# Mutations at the interface of a nanobody and steroid delta-isomerase

The target was steroid delta-isomerase from Alphaproteobacteria.

Target sequence: MTSPDQMVRAVQSYVEAFDKGDPEMVVALFAADATVEDPVGTPPHVGHEAIRAFYTKSMQTGAKLHLDGPVRVAGDTAAFAFHVGFAKPGMQVDVIDLFRFGPDGKVVSMQAFFGPTNMKGF

Starting nanobody, numbered sequentially along the chain: EVQLVESGGGLVQAGESLRLSCAASGSLGLVYLLGWYRQPPGKQREGVAAIFVGDPLFYAESVKGRFAISKANAKNTVYLQMNSLRPEDTAVYYCKVIDEDGTYWGQGTQVTVSS

Backbone model:
């Protein structure tokens, strides 16, 4: 079972990956067959190759993640609110992510909650 | 300089379909958003459908299941397939692109759906 501290550190590494523009730091958090549903309601990205492609493209925008409060942890899940800033000013997305962890401490699924009402300057 | 040109609008009967196209002249930088907006008579412009960076698709609730946005990167073109049109879909439809260098709007194309 993944500890609360391990879950918080995984979220912090995720945020740092965007600060560094390093999609491999994101991929390293995920299980080999993990899913990323970003946002919820869209087809998930499945496995490391698809996840790498998604985050590589996302980081090209200069996206930076800013936590909007503490990471919440319960069971094998971390939930955290954050907003995304971009290289182009005046644009922001407000997001909540859920990370569900497997027994080896890797993220097995990620869901991002945002929609048009959370997108400012678009 | 990027310019957007919409086409495909017109007058149709309720229940029919239209396909809008938006072609970008010039070279786009890194694209943040490709979208369709509409302005119904006497109302403010509203979002209809968009492709966000990373390729997620967004739709207004009023058009989900009826409209489909897509793109053809080789042609610098974004499309809006509008099926099962209703009178309340009557509006001027605008193409919008946001890239790393700017925000661009088309001049609009009229869609009129008669009952």
């Amino acid at each position: 079972m993944t500890s609360p501290d391990q879950m918080v550190r995984a979220v912090q590494s995720y945020v740092e990956a965007f600060d560094k523009g390093d999609p491999e730091m994101v991929v390293a958090l995920f299980a080999a067959d993990a899913t990323v549903e970003d946002p919820v309601g869209t087809p998930p990205h499945v496995g490391h190759e698809a996840i790498r492609a998604f985050y590589t493209k996302s980081m090209q925008t200069g996206a930076k993640l800013h936590l909007d409060g503490p990471v919440r942890v319960a069971g094998d899940t971390a939930a955290f609110a954050f907003h995304v800033g971009f290289a182009k000013p005046g644009m922001q997305v407000d997001v909540i992510d859920l990370f569900r962890f497997g027994p080896d401490g890797k993220v097995v699924s990620m869901q991002a909650f945002f929609g048009p009402t959370n997108m400012k300057g678009f | 300089e990027v310019q957007l040109v919409e086409s495909g609008g017109g007058l149709v009967q309720a229940g029919e379909s239209l396909r809008l196209s938006c072609a970008a002249s010039g070279s786009l930088g890194l694209v943040y958003l490709l979208g369709w907006y509409r302005q119904p008579p006497g109302k403010q412009r509203e979002g209809v459908a968009a492709i966000f960076v990373g390729d997620p698709l967004f739709y207004a609730e009023s058009v989900k299941g009826r409209f489909a946005i897509s793109k053809a990167n080789a042609k610098n073109t974004v499309y809006l397939q509008m099926n099962s049109l209703r009178p309340e879909d009557t509006a001027v439809y605008y193409c919008k692109v946001i890239d790393e260098d700017g925000t661009y709007w088309g001049q609009g194309t009229q869609v009129t759906v008669s009952s």

All structures and binding effects described here were computed rather than measured.

## CDR1 and CDR3 near target Lys88

After Tyr32Asn + Thr103Gln, the binder was predicted to hold the target more loosely than the starting design did. Binder Tyr32 had packed against target Thr61, Phe86, Lys88 and Met91 and hydrogen-bonded to the backbones of Thr61 and Lys88, whereas binder Thr103 only grazed Lys88. The variant could not be placed reliably. Loss of the large ring was a plausible cause, although neither mutation was isolated.

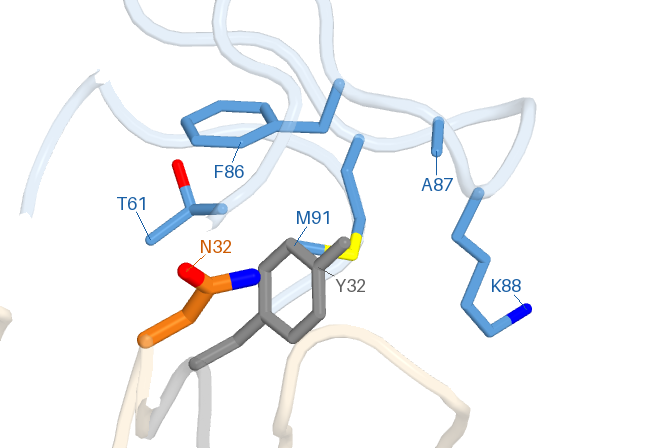
Tyr32Asn near target Thr61, Phe86, Lys88 and Met91, with the old side chain gray, the new one orange and target residues blue. Throughout, dashed lines are the polar contacts of just the one model drawn; a bond that most other predictions lack is treated as absent in the text.

In the Ile98Tyr variant, the predicted hold was far weaker. Binder Ile98 had rested against target Lys88, Met91 and Phe122. No dependable complex emerged with tyrosine, whose long, rigid side chain may have been too large for this space.

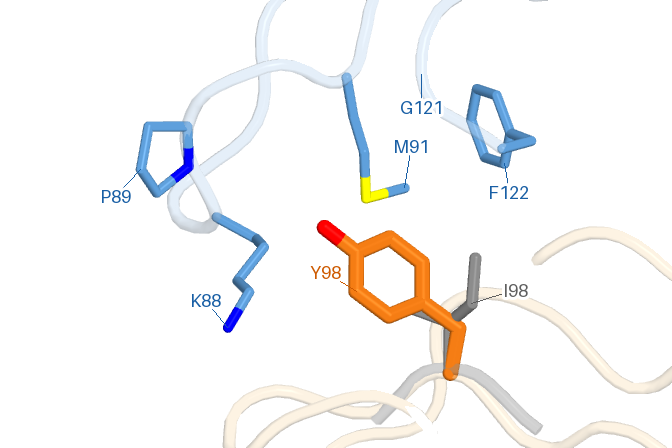
Ile98Tyr near target Lys88, Met91 and Phe122.

## CDR1 and CDR2 along the target surface

For Leu30Tyr + Gly54Phe, the computed verdict on binding was neutral, and the starting design remained the current lead. Binder Leu30 had touched target Gln60 and Thr61, while tyrosine reached only Gln60. At binder position 54, slight contact with target Phe54 and Lys57 gave way to packing on target Ser58. Target Lys57 lost both its salt bridge to binder Asp55 and its like-charge approach to binder Lys71, so gains and losses may have cancelled.

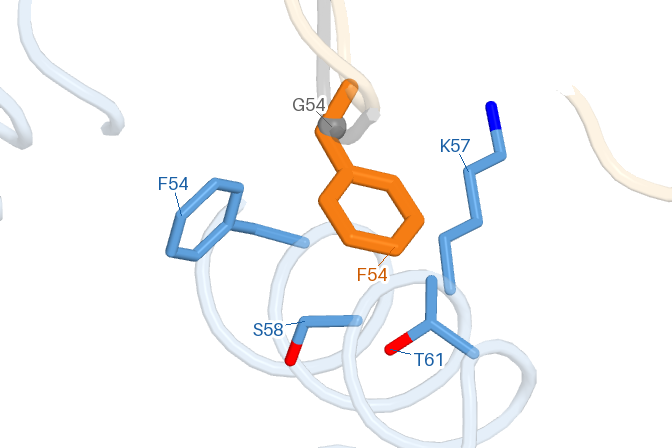
Gly54Phe near target Phe54, Lys57, Ser58 and Thr61.

With Leu33Ile, binding was expected to be poorer. Binder Leu33 had packed on target Phe122, and the variant's position was uncertain. Isoleucine is the same size but branches closer to the backbone, which suggested that shape mattered as well as hydrophobicity.

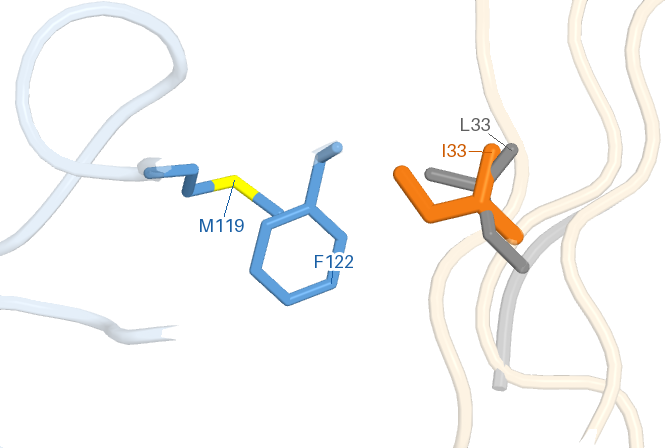
Leu33Ile near target Met119 and Phe122.

After Val53Phe, the modelled binder held on about as tightly as the current lead. The ring kept valine's contact with target Thr61 and added target Phe86, and binder Leu57 met target Pro39. However, binder Pro56 and Phe58 left Pro39, and binder Phe52 left target Phe114, possibly offsetting the gain. The mutation was not retained at this stage.

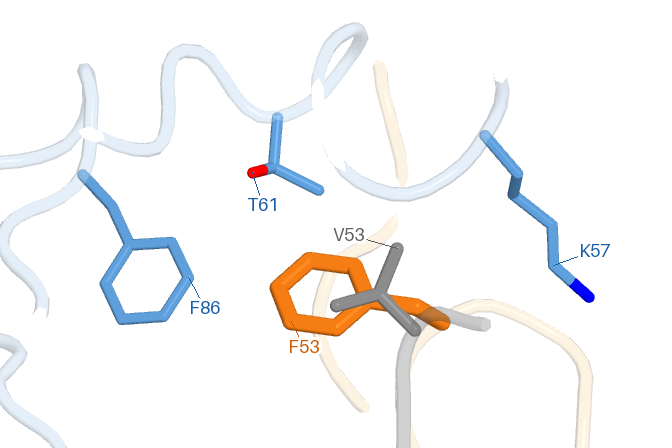
Val53Phe near target Lys57, Thr61 and Phe86.

In the Pro56His + Phe58Ala variant, the predicted hold was weaker. Both original residues had touched target Pro39, and binder Phe58 also covered target Phe114, Gly115, Pro116 and Met119. No reliable arrangement was found. Alanine probably could not cover this largely nonpolar patch, though histidine may also have contributed.

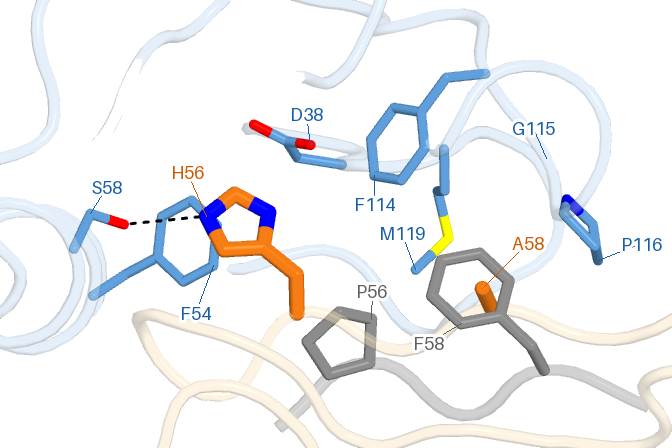
Phe58Ala and Pro56His near target Phe114, Gly115, Pro116 and Met119.

For Leu33Arg + Gly54Ser, the predicted effect on binding was unfavorable. Arginine put a charge where leucine had met target Phe122, and serine replaced a glycine with little target contact. The complex was too uncertain to show new contacts, but the result was consistent with a preference for leucine at binder position 33.

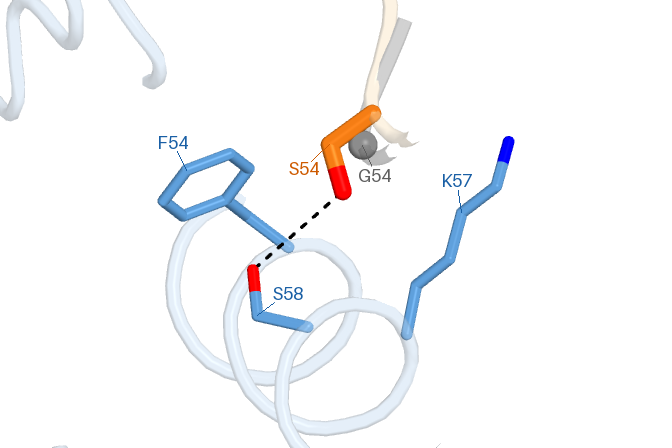
Gly54Ser near target Phe54, Lys57 and Ser58.

With Tyr32Glu + Pro56Phe, binding was expected to be far poorer. Glutamate replaced the ring beside target Phe86 and Met91 with a charge, while phenylalanine added bulk near target Pro39 and removed proline's backbone constraint. Either could have disrupted the fit, and no trustworthy structure was available to separate them.

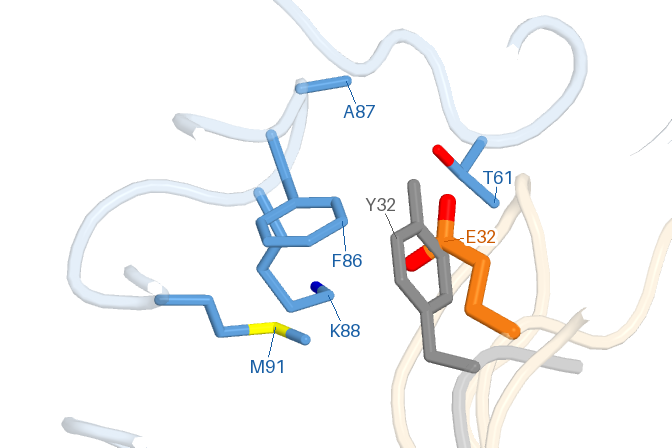
Tyr32Glu near target Thr61, Phe86, Lys88 and Met91.

## Contacts across the three loops

After Phe52Leu + Asp101Tyr, the binder was predicted to grip about as tightly as the current lead, which was kept. Leucine preserved phenylalanine's packing on target Met119 and Phe122 but did not reach target Phe114, suggesting that this contact was dispensable. Binder position 101 merely brushed target Lys88 with either side chain.

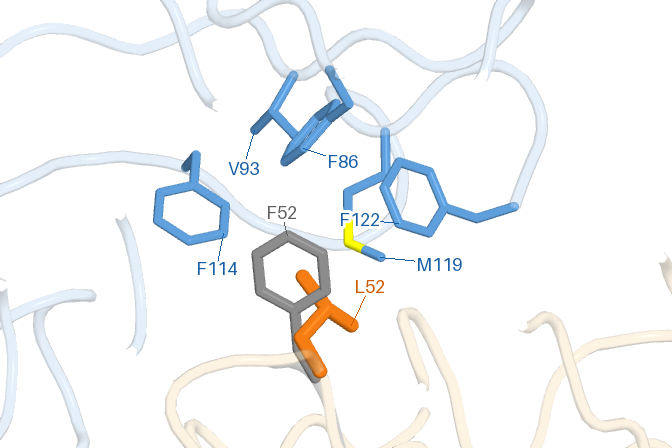
Phe52Leu near target Phe114, Met119 and Phe122.

In the Leu30Asn + Tyr32Asp variant, the computed hold was weaker. Small polar side chains replaced two residues that had together covered target Gln60, Thr61, Phe86, Lys88 and Met91. The binder could not be positioned with confidence, plausibly because too much nonpolar surface had been removed.

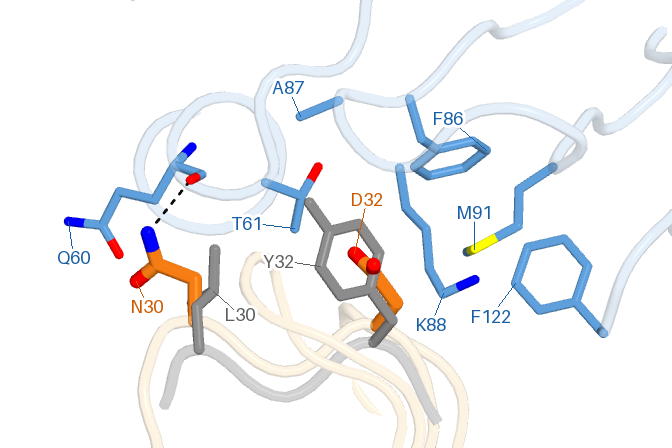
Tyr32Asp and Leu30Asn near target Gln60, Thr61, Phe86, Lys88 and Met91.

For Glu100Leu, the predicted effect was neutral. Glutamate had only skimmed target Lys88, whereas leucine packed on target Ala87 and Lys88, and binder Asp99 gained a backbone hydrogen bond to Lys88. The contacts did not explain the lack of benefit, and the current lead was unchanged.

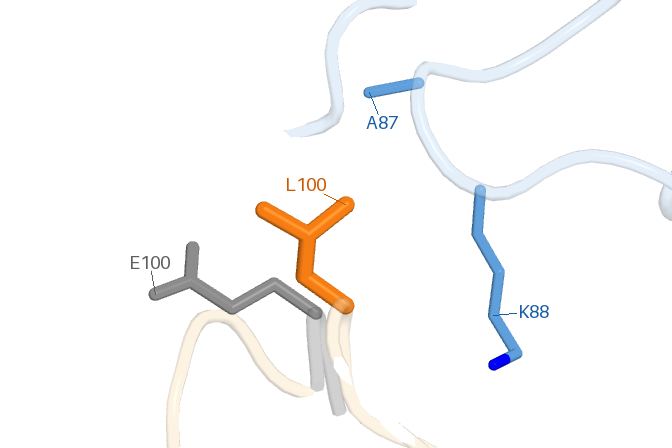
Glu100Leu near target Ala87 and Lys88.

With Tyr32Trp + Asp99Ile, binding was expected to be poorer, and the modelled placement was unreliable. Binder Asp99 had made only marginal contact with target Lys88. Tryptophan kept an aromatic side chain at binder position 32, but may have been too broad for the space among target Thr61, Phe86, Lys88 and Met91.

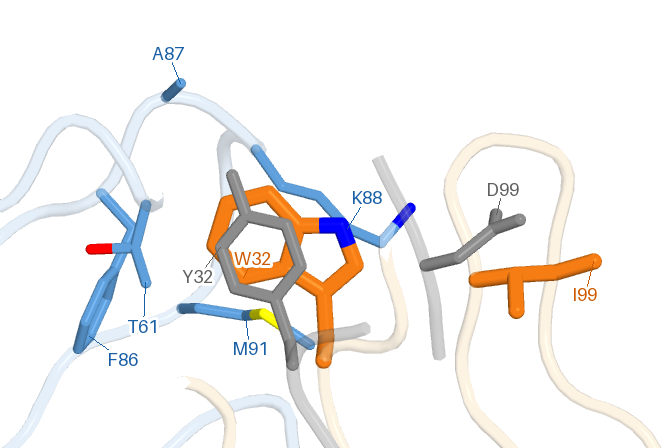
Tyr32Trp and Asp99Ile near target Thr61, Phe86, Lys88 and Met91.

After Tyr32Ser + Gly54Glu, the binder was predicted to hold on more loosely than the current lead. Serine offered a hydroxyl without tyrosine's reach or packing surface, and glutamate introduced a charge near target Lys57. With no dependable structure, the individual effects remained unresolved.

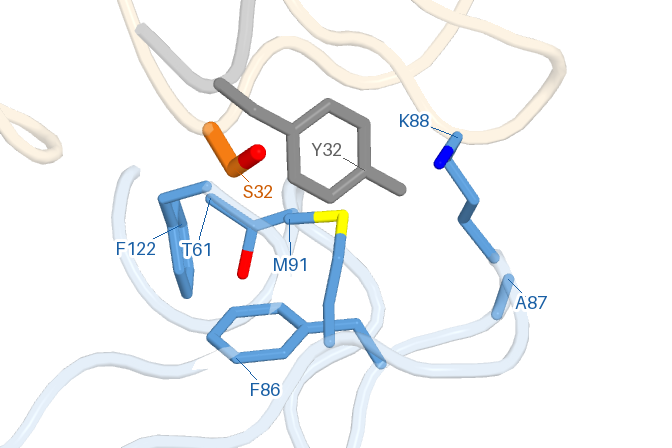
Tyr32Ser near target Thr61, Phe86, Lys88 and Met91.

## CDR2 near target Pro39, Phe114 and Met119

In the Phe52Tyr variant, the predicted hold was stronger, and this became the current lead. Tyrosine kept the packing on target Met119 and Phe122 but lost target Phe114. Binder Val53 gained target Phe86 and Phe122, while binder Leu30 left target Gln60 and binder Tyr32 lost its packing and hydrogen bond with target Thr61. The added hydroxyl had no identified partner, so the benefit may have come from a shift that seated CDR2 against the target's aromatic rings.

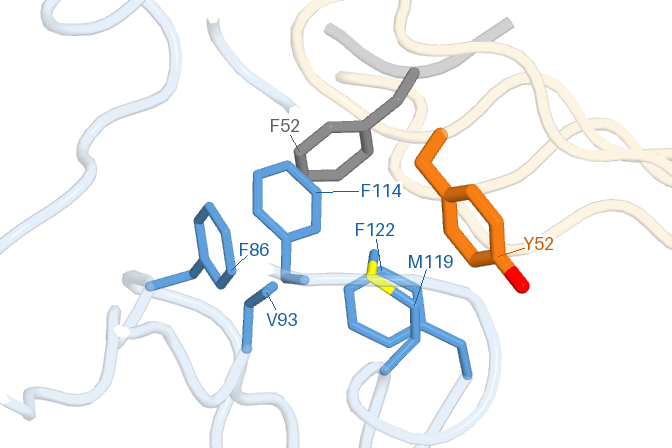
Phe52Tyr near target Phe86, Phe114, Met119 and Phe122.

For Pro56Leu + Asp99Ile, the computed verdict was favorable, and both mutations joined the current lead. Binder Pro56 had by then only grazed target Pro39, whereas leucine packed on target Pro39 and Phe114. Binder position 99 remained in slight contact with target Lys88. A flexible nonpolar side chain at position 56 plausibly suited that patch, but its contribution was not isolated.

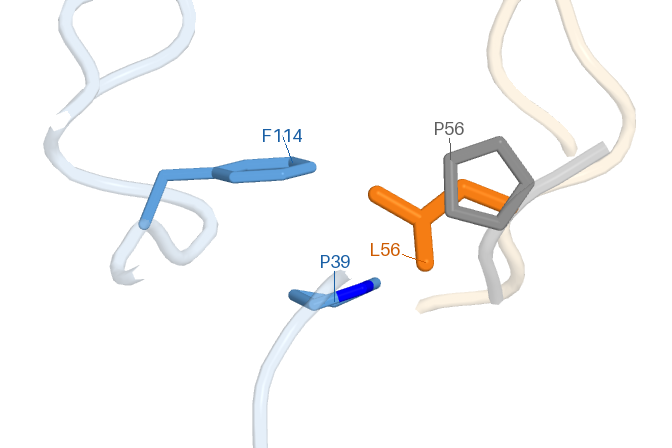
Pro56Leu near target Pro39 and Phe114.

## The surface around target Phe86, Lys88 and Phe122

With Tyr32Met, binding was expected to be comparable, and tyrosine was kept. Methionine gave up the packing and backbone hydrogen bond at target Lys88, preserved contact with target Phe86 and Met91, and added target Phe122. In this background, nonpolar packing appeared able to substitute for the ring and its hydrogen bond.

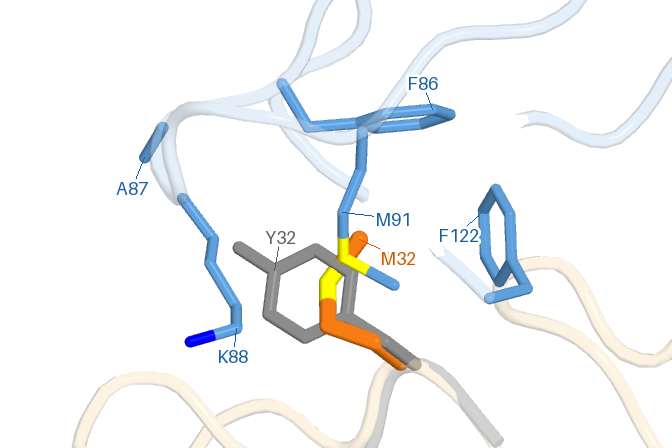
Tyr32Met near target Phe86, Lys88, Met91 and Phe122.

After Ile98Val, the modelled binder held on about as tightly as the current lead, which retained isoleucine. The shorter valine kept target Lys88 but lost target Met91 and Phe122. Binder Tyr32 lost its hydrogen bond to Lys88 but reached Phe122, and binder Lys96 hydrogen-bonded to the Phe122 backbone. These neighbors may have compensated for the smaller side chain.

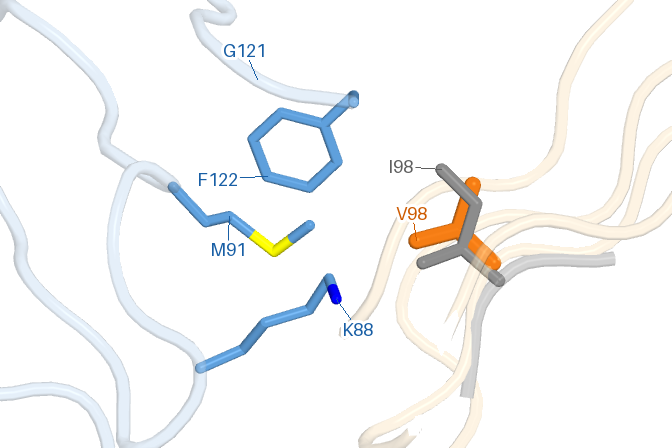
Ile98Val near target Lys88, Met91 and Phe122.

In the Val53Phe + Glu100Leu variant, the predicted hold was stronger, and both mutations were carried forward. Binder position 53 kept target Phe86 and Phe122 and exchanged target Thr61 for Met119. At binder position 100, a backbone hydrogen bond to target Lys88 gave way to packing on target Ala87 and Lys88. Binder Tyr32 regained its packing and hydrogen bond with Thr61, and binder Phe58 gained contact with Met119. Each mutation had been neutral alone in the starting design, so the benefit may have depended on their pairing, on the intervening mutations, or on both.

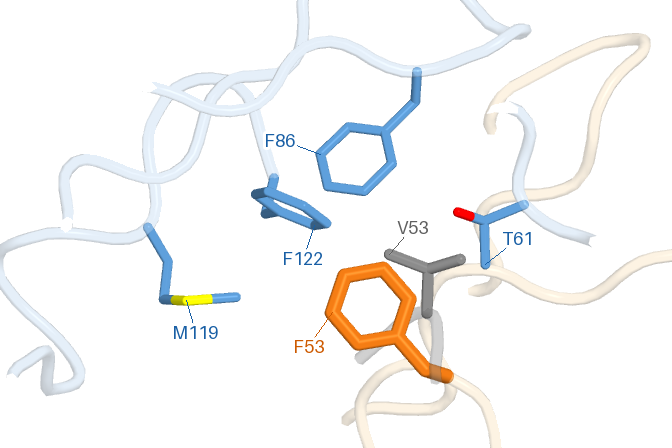
Val53Phe near target Thr61, Phe86, Met119 and Phe122.

## The final interface

The best design carried Phe52Tyr + Val53Phe + Pro56Leu + Asp99Ile + Glu100Leu. It was predicted to bind far better than the starting nanobody, and its interface was modelled with confidence.

Final sequence: EVQLVESGGGLVQAGESLRLSCAASGSLGLVYLLGWYRQPPGKQREGVAAIYFGDLLFYAESVKGRFAISKANAKNTVYLQMNSLRPEDTAVYYCKVIILDGTYWGQGTQVTVSS

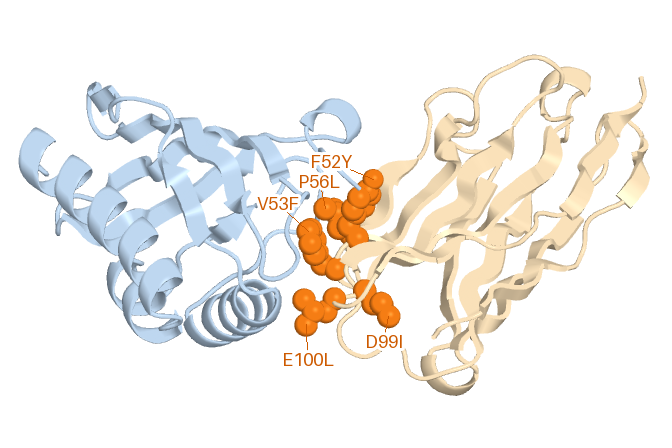
The final complex, with the target pale blue, the binder pale orange and side chains that differ from the start shown as orange spheres.

The predictions favored broad, largely nonpolar coverage of the target's loops. In CDR2, this meant tyrosine at binder position 52 and phenylalanine at 53 against target Met119 and Phe122, with the latter also reaching Phe86. Leucine at binder position 56 covered target Pro39 and Phe114, and binder Phe58 spanned target Phe114 to Pro116 and Met119.

Around target Phe86, Lys88 and Met91, the predictions favored tyrosine or methionine at binder position 32 and isoleucine or valine at 98. Leucine suited binder position 33 against target Phe122 and, in the final combination, position 100 against target Ala87 and Lys88. Polar contacts accompanied this packing, including a salt bridge from binder Asp55 to target Lys57 and hydrogen bonds from binder Tyr32 and Lys96 to the target backbone.

The clearest substitutions to avoid were tyrosine at binder position 98 and isoleucine at 33, each predicted to weaken binding on its own. Evidence from paired mutations also argued, less firmly, against small polar, acidic or tryptophan side chains at 32, arginine at 33, histidine or phenylalanine at 56, and alanine at 58.